# Designing a minibinder against a DUF3168 domain-containing protein

Our target was a DUF3168 domain-containing protein.

Target sequence: MTKDKALHAWFSQFLPSYPTSNVPDDAVFPWLTYELITGSWESGEIPLTVNLWYYTESEAMPNAKAQEISDAIGMGGCMVAYDGGAMWIKRGSPWCQNIADESDKNIKRRYLNITVEYLSQN

Starting binder sequence: MIPEMYEIYEYWKEILRNFDSLSPEKVEEKIDKLQEMLDEFIEVTGKEVFEKGTEVEKMIFDLFVNKEQRFIKRLRKRLEEKKRNQ

Predicted complex (target, then binder):
Amino acid sequence: MTKDKALHAWFSQFLPSYPTSNVPDDAVFPWLTYELITGSWESGEIPLTVNLWYYTESEAMPNAKAQEISDAIGMGGCMVAYDGGAMWIKRGSPWCQNIADESDKNIKRRYLNITVEYLSQN
Amino acid sequence: MIPEMYEIYEYWKEILRNFDSLSPEKVEEKIDKLQEMLDEFIEVTGKEVFEKGTEVEKMIFDLFVNKEQRFIKRLRKRLEEKKRNQ
């Protein structure tokens, strides 16, 4: 499994997941979007733009999912193997931001601060 | 293994964040401490991974150690540049 496929599979365990630029027109809430931000840090870590998208009156549902993802990453991060290496997924700070949608109050968006570091042979 | 890796990673980041504000002597002390932490990780955690670890854990251990050794070499080169610019 390539590193891109492994990352997609890792996110997909929580919600249907799409690259931020390629959400299908018929996607059904809830879903997750992610995108690697260009330019890694000196550590080799790559920050991600990760958002949870819900259509609901509930604040509890998106908050519970954010907590589920936080727990799966855990203290110190988690490792996901791929062909020729592993990725080290870590929580960032602040962990979660509530981003309100001005046009529809039932759209609940949570921005998660996640980094990934690819450890590869070479 | 992950808690020990995270501790080493955080210490390295602390050195990087403070590199320009610290004296060359203080930076060198911190790099030497990082090396000691990595040497202990290799000896103690490495033994456990070699004896009891899965093949994936062994791969992760090797990849992490090699990367941290390269980071330490880069820090020492940067320290030598800092000494020349004093």

Every structure here was computed, and every statement about binding was inferred from those models rather than measured.

## 1. M5Q

We began in the binder's first helix with M5Q, and predicted binding was weaker than for the starting design, our first reference. Met5 had rested against Met79 and Trp88, two hydrophobic residues on the target's strands. Glutamine kept the contact with Trp88 but lost Met79, and binder Met59 also came away from target Gly85.

Glutamine is about as long as methionine, but it ends in an amide that prefers water or a hydrogen-bond partner. This greasy patch probably offered it little of either.

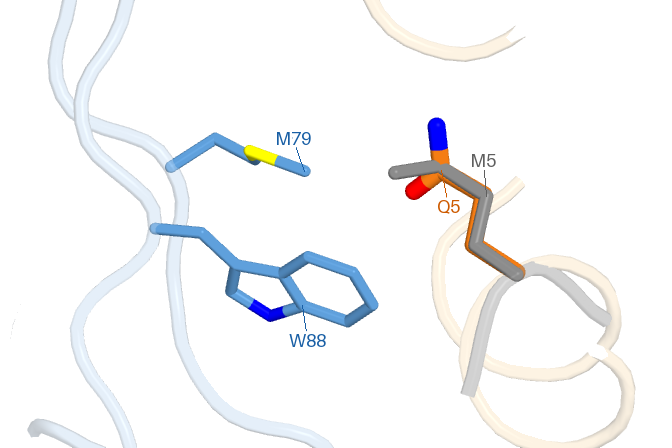
M5Q beside target Met79 and Trp88, with the old side chain in gray, the new one in orange and target residues in blue. Throughout, dashed lines are the polar contacts of just the one model drawn; the discussion ignores those that don't recur across predictions.

## 2. K67R

K67R, in the third helix, weakened predicted binding. Lys67 had formed a salt bridge with target Glu117 and leaned on target Leu119, and arginine did both as well.

The differences lay elsewhere. Binder Tyr9 moved its hydrogen bonding from target Glu45 to Glu117 and the backbone of Ser43, while binder Phe71 lost touch with that serine. Perhaps arginine's broader head disturbed its neighbours even though the charge was conserved.

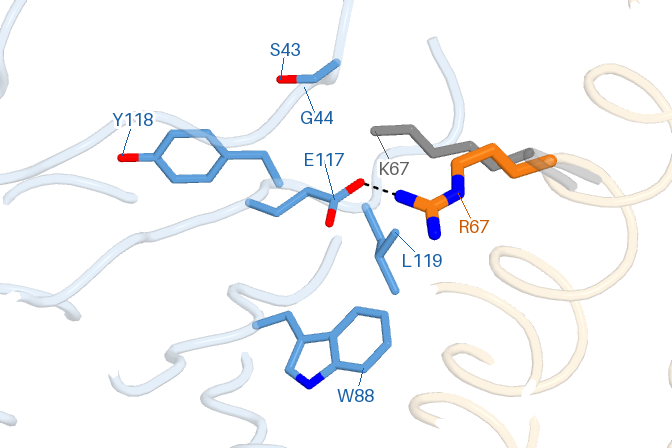
K67R with target Ser43, Trp88, Glu117 and Leu119.

## 3. Y9I

Back in the first helix, Y9I gave much weaker predicted binding. Tyr9 had hydrogen-bonded to target Glu45 and lain against Glu45, Trp88 and Lys90. Isoleucine reached only Trp88. In the binder's third helix, Lys67 lost target Leu119 and Phe71 lost target Ser43, while in the first, Lys13 ended up near the like charge of target Lys90.

Isoleucine branches right beside the backbone, and that bulk may have changed how the helices sat on the target.

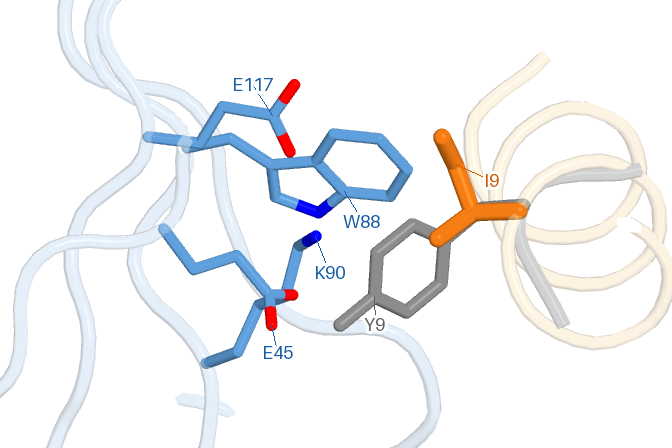
Y9I with target Glu45, Trp88, Lys90 and Glu117.

## 4. M5Y

The next mutant, M5Y, was predicted to bind more weakly than the reference. Tyrosine touched target Met79 and Trp88 just as methionine had, so the contacts did not explain the loss. One possibility is that a flexible chain settled against those two residues more comfortably than a rigid ring could.

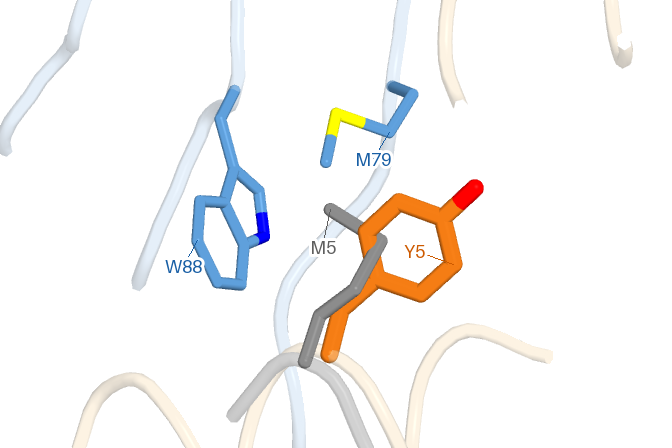
M5Y next to target Met79 and Trp88.

## 5. M59W

With M59W, in the third helix, predicted binding became far weaker. Met59 had lain against target Gly85, and tryptophan covered both Gly84 and Gly85.

Why would touching more of the target not help? Glycines present essentially bare backbone, and there may have been no hollow to receive a large, stiff ring, although the contacts alone did not establish that.

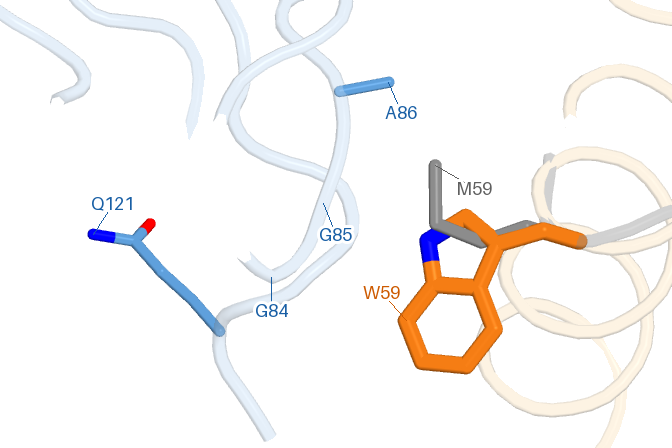
M59W with target Gly84, Gly85, Ala86 and Gln121.

## 6. L63Y

One turn along the same helix, L63Y left predicted binding about the same. Leu63 had touched target Gly85, Leu119, Ser120 and Gln121. Tyrosine held on to Leu119 and Ser120 and added a hydrogen bond to target Glu117.

Among the changes around it, binder Arg74 gained a salt bridge with target Glu42, while binder Lys13 lost its bridge to Glu45. Gains and losses seem to have cancelled, and the reference kept its leucine.

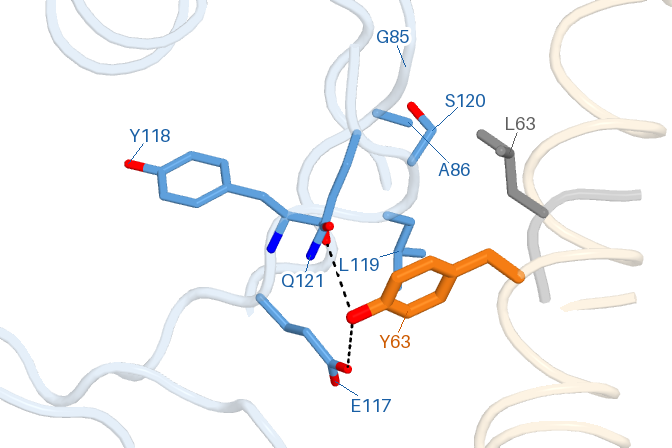
L63Y among target Gly85, Glu117, Leu119, Ser120 and Gln121.

## 7. L16V

Predicted binding was weaker after L16V, late in the first helix. Leu16 had rested on Glu42 in a target loop, which the shorter valine only grazed. Binder Arg78 also lost its salt bridge with Glu42, and binder Phe71 lost target Ser43.

The hold on this loop appeared to have loosened. Valine is branched close to the backbone and is a relatively poor helix former, so shape may have mattered as well as reach.

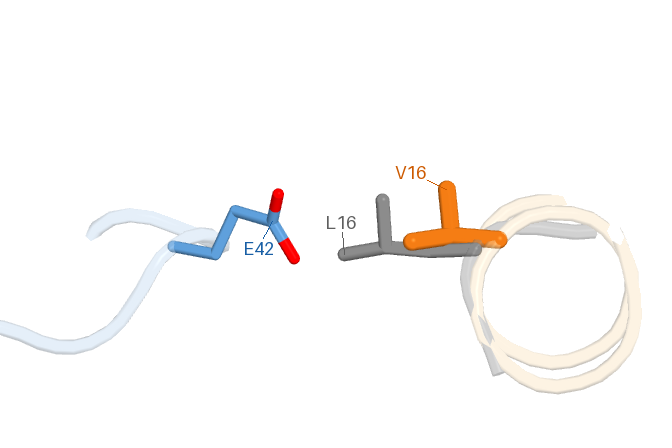
L16V near target Glu42.

## 8. M5W

M5W made predicted binding much weaker. Where methionine had fitted against target Met79 and Trp88, the tryptophan mutant could not be placed reliably on the target, so we had no new contacts to read. Taken with tyrosine, this suggested that position 5 had little tolerance for large rings.

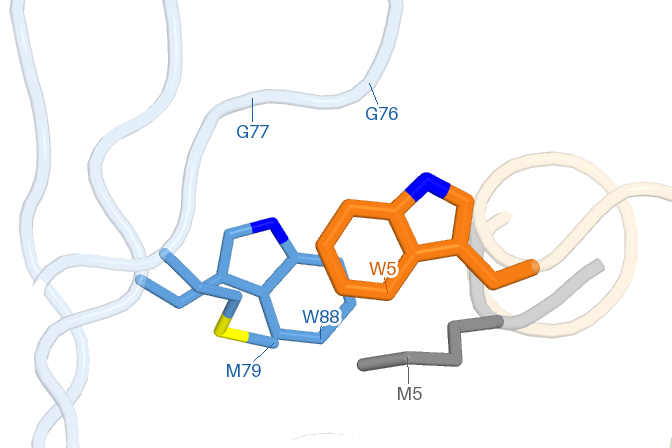
M5W with target Gly76, Gly77, Met79 and Trp88.

## 9. I2F

Near the binder's amino terminus, I2F produced a large drop in predicted binding. Ile2 had sat against target Gly76 and Met79. With phenylalanine, the modelled complex was too uncertain to interpret. Both side chains are hydrophobic, so the ring's size or shape was a plausible cause. Our reference was still the starting design.

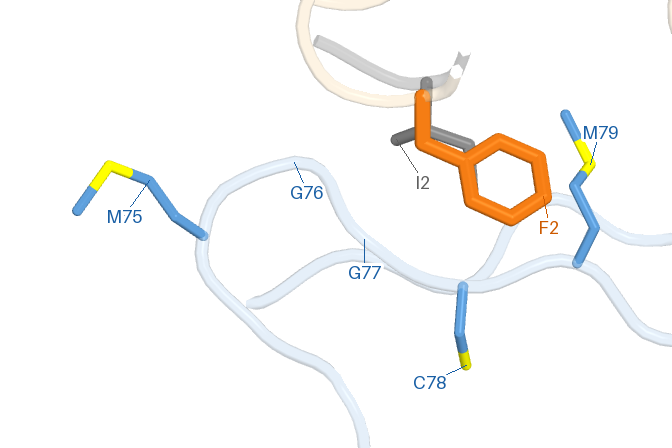
I2F alongside the target stretch from Met75 to Met79.

## 10. F64L

F64L, in the third helix, strengthened predicted binding. Phe64 had touched only target Trp88, whereas leucine touched both Trp88 and Leu119. A smaller, more adaptable hydrophobic side chain may have let the helix settle better against the target's strands.

Other contacts shifted too. Binder Trp12 reached target Glu42, binder Arg74 hydrogen-bonded to the backbone of that glutamate, and binder Met59 met target Gln121. In exchange, binder Ile2 lost Gly76, Met5 lost Met79, and Lys13 lost its salt bridge with Glu45. This mutant became the reference, and Leu64 was carried forward.

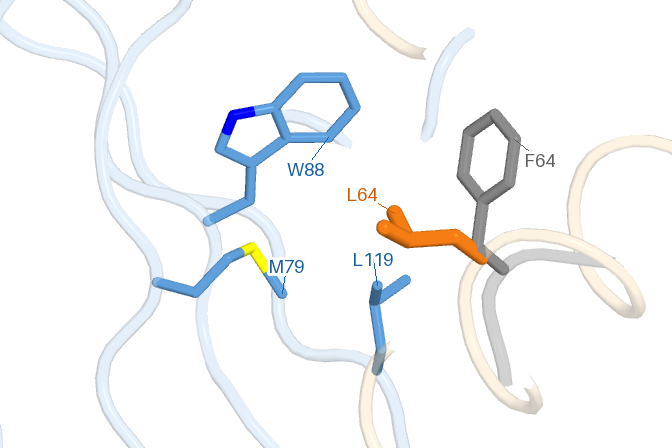
F64L with target Met79, Trp88 and Leu119.

## 11. K33H

K33H made no appreciable difference to predicted binding against the new reference. Position 33 lay in the second helix, where neither lysine nor histidine made a lasting contact with the target, which probably explains the indifference. Binder Leu63 picked up target Ala86 and binder Leu64 lost target Leu119, a reminder that individual modelled contacts can come and go with little consequence. The substitution was not kept.

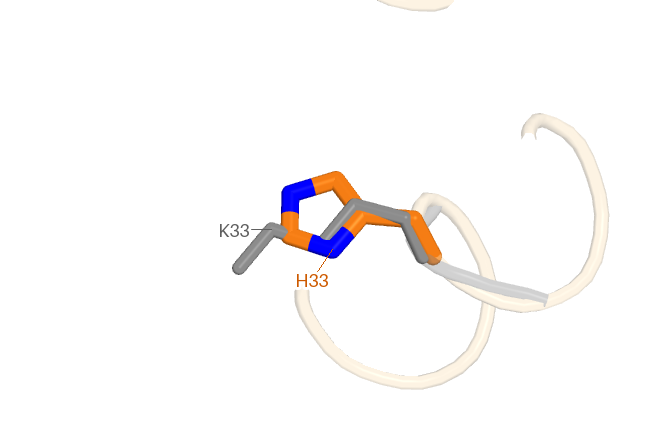
K33H, with no target residue close enough to be drawn.

## 12. L63R

The L63R mutant had far weaker predicted binding. Arginine retained leucine's contacts with target Leu119, Ser120 and Gln121, and even hydrogen-bonded to the backbone of Ser120. It lost Gly85, however, and binder Arg74 lost its hydrogen bond to the backbone of target Glu42.

Partly burying a charge is costly, and one new hydrogen bond probably could not pay for it at a site that suited leucine.

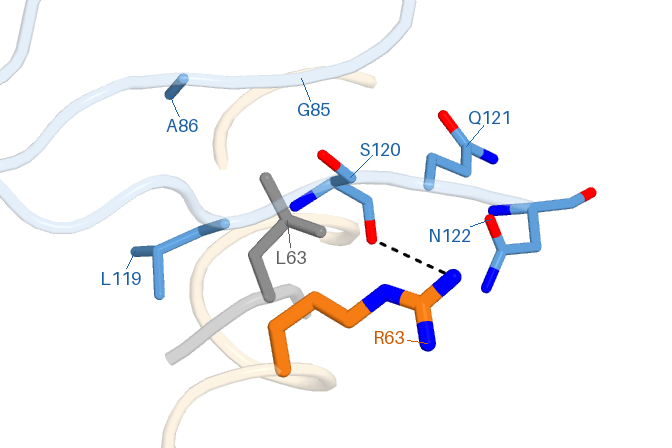
L63R with target Gly85, Ala86, Leu119, Ser120 and Gln121.

## 13. L64I

Exchanging leucine for its isomer, L64I, weakened predicted binding sharply. Both side chains touched target Trp88 and Leu119. In the binder's first helix, though, Tyr9 traded its hydrogen bond with target Glu45 for one with the backbone of Ser43 and came off Lys90, while Trp12 lost target Glu42.

Moving the branch point one carbon toward the backbone may have altered the seating of both helices. Being hydrophobic and of similar size was apparently not enough here.

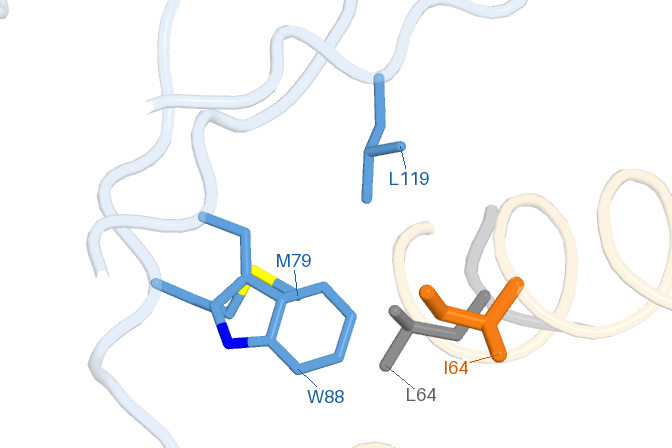
L64I beside target Met79, Trp88 and Leu119.

## 14. R74L

Farther along the third helix, R74L led to weaker predicted binding. Arg74 had held target Glu42 in two ways, through a salt bridge to its side chain and a hydrogen bond to its backbone. Leucine's side chain can form neither, and it found no consistent partner on the target. Losing that polar attachment was the simplest explanation, and Arg74 stayed.

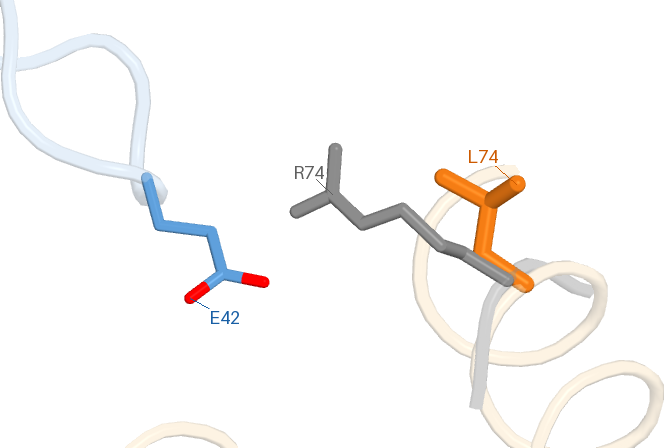
R74L near target Glu42.

## 15. M5Y

M5Y came up again, now on the reference carrying Leu64, and predicted binding was much weaker. Methionine and tyrosine each touched only target Trp88. Yet binder Leu64 lost both Trp88 and Leu119, and binder Trp12 lost target Glu42.

Positions 5 and 64 shared the same target tryptophan, so a ring at one may have displaced the other. That could explain why the penalty was larger here than alongside Phe64.

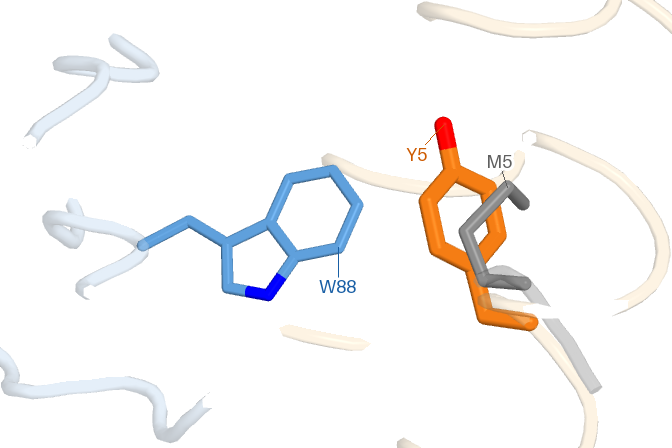
M5Y next to target Trp88.

## 16. Y9S

With Y9S, in the first helix, predicted binding became stronger. Serine kept the contact with target Trp88 and gave up tyrosine's contacts with Glu45 and Lys90, including the hydrogen bond. Binder Lys13 regained its salt bridge with Glu45, although it also neared the positive Lys90. Binder Ile2 reached Trp88, and binder Met59 lost target Gly85.

Recall that isoleucine here had also touched only Trp88, with a very different result. Losing the tyrosine was therefore unlikely to be the whole story in that mutant. Small serine may have allowed a fit that branched isoleucine obstructed, though the two were tried on different references. The design with F64L and Y9S became our reference.

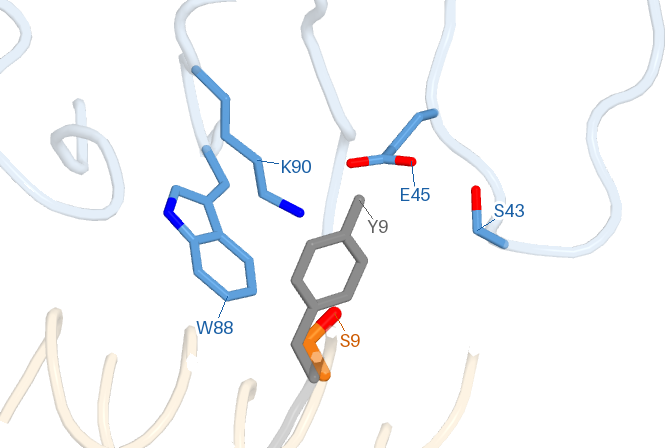
Y9S with target Ser43, Glu45, Trp88 and Lys90.

## 17. L63V

Predicted binding fell steeply with L63V. In this reference, Leu63 spanned target Gly85, Ala86, Leu119, Ser120 and Gln121, and valine reached only Leu119 and Gln121. Binder Ile2 also lost Trp88, and Trp12 lost Glu42. Valine was probably too short to bridge the two target strands, and new contacts by binder Met59 and Leu64 did not appear to compensate.

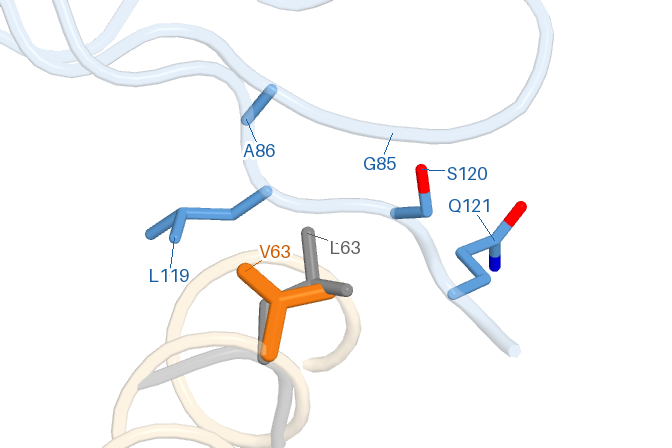
L63V among target Gly85, Ala86, Leu119, Ser120 and Gln121.

## 18. L63Q

At the same position, L63Q was predicted to bind far more weakly than the reference. Glutamine touched target Leu119 and Ser120 but let go of Gly85, Ala86 and Gln121. Binder Ile2 again lost Trp88, and binder Lys67 came off Leu119.

Glutamine had the length that valine lacked, so its polar tip was the likelier problem, in keeping with what we saw for arginine.

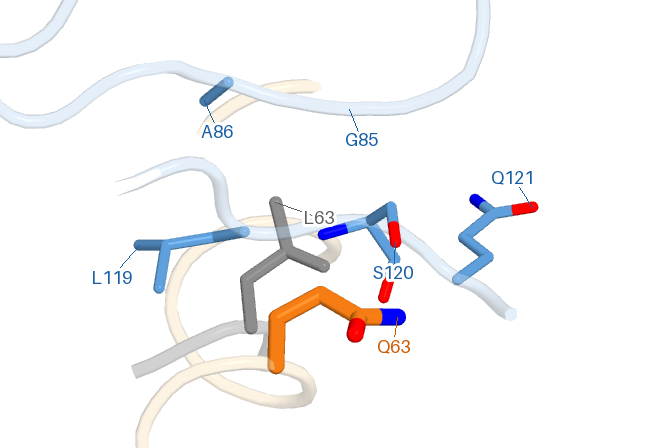
L63Q with target Gly85, Ala86, Leu119, Ser120 and Gln121.

## 19. L16A

After L16A, in the first helix, predicted binding was essentially unchanged. Alanine only brushed target Glu42, where leucine had made firm contact, and the rest of the interface held.

So that contact seemed dispensable. Alanine is a good helix former, which pointed to valine's branching as the cause of the earlier loss, with the caution that the reference had changed in between. Leu16 was retained.

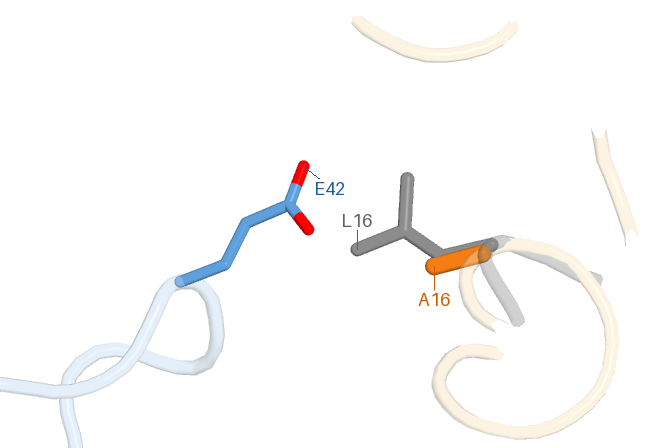
L16A near target Glu42.

## The final design and what this target wanted

The best design carried Y9S and F64L. Its predicted binding was much stronger than that of the starting design, and its interface was modelled with confidence.

Final binder sequence: MIPEMYEISEYWKEILRNFDSLSPEKVEEKIDKLQEMLDEFIEVTGKEVFEKGTEVEKMIFDLLVNKEQRFIKRLRKRLEEKKRNQ

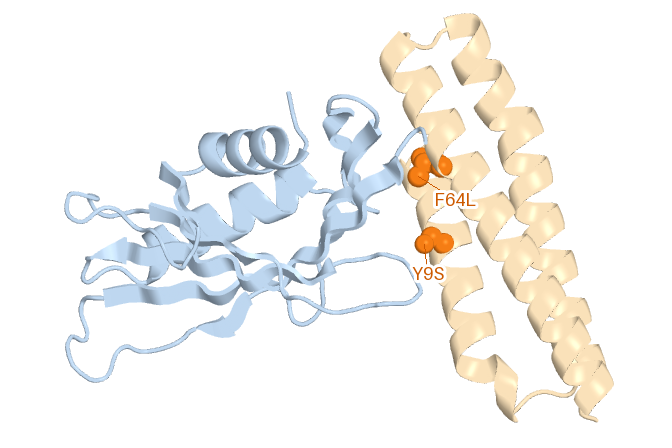
The whole final complex, with the target in pale blue, the binder in pale orange and the Y9S and F64L side chains as orange spheres.

The predictions favored a binder whose first and third helices covered target Met79, Trp88 and Leu119 with closely fitting, mostly hydrophobic side chains. Binder Ile2, Met5, Tyr6, Ser9 and Leu64 gathered around Trp88, with Ile60 on Met79, although Tyr6 and Ile60 were never varied. Among the residues tried, the preference was for isoleucine at 2, flexible methionine at 5 and 59, small serine at 9 and leucine at 64. Position 63 favored leucine, with only tyrosine matching it.

Around that centre, the predictions favored positive partners for the target's glutamates: binder Lys13 for Glu45, Lys67 for Glu117, and arginines near Glu42. Arg78 made that last salt bridge in the final model, and replacing Arg74 had earlier weakened predicted binding. Position 16 accepted leucine or alanine.

They disfavored aromatic rings at 2, 5 and 59, glutamine at 5 and 63, and arginine at 63 and 67. They also went against every substitution that introduced a branch next to the backbone, whether isoleucine at 9 and 64 or valine at 16 and 63.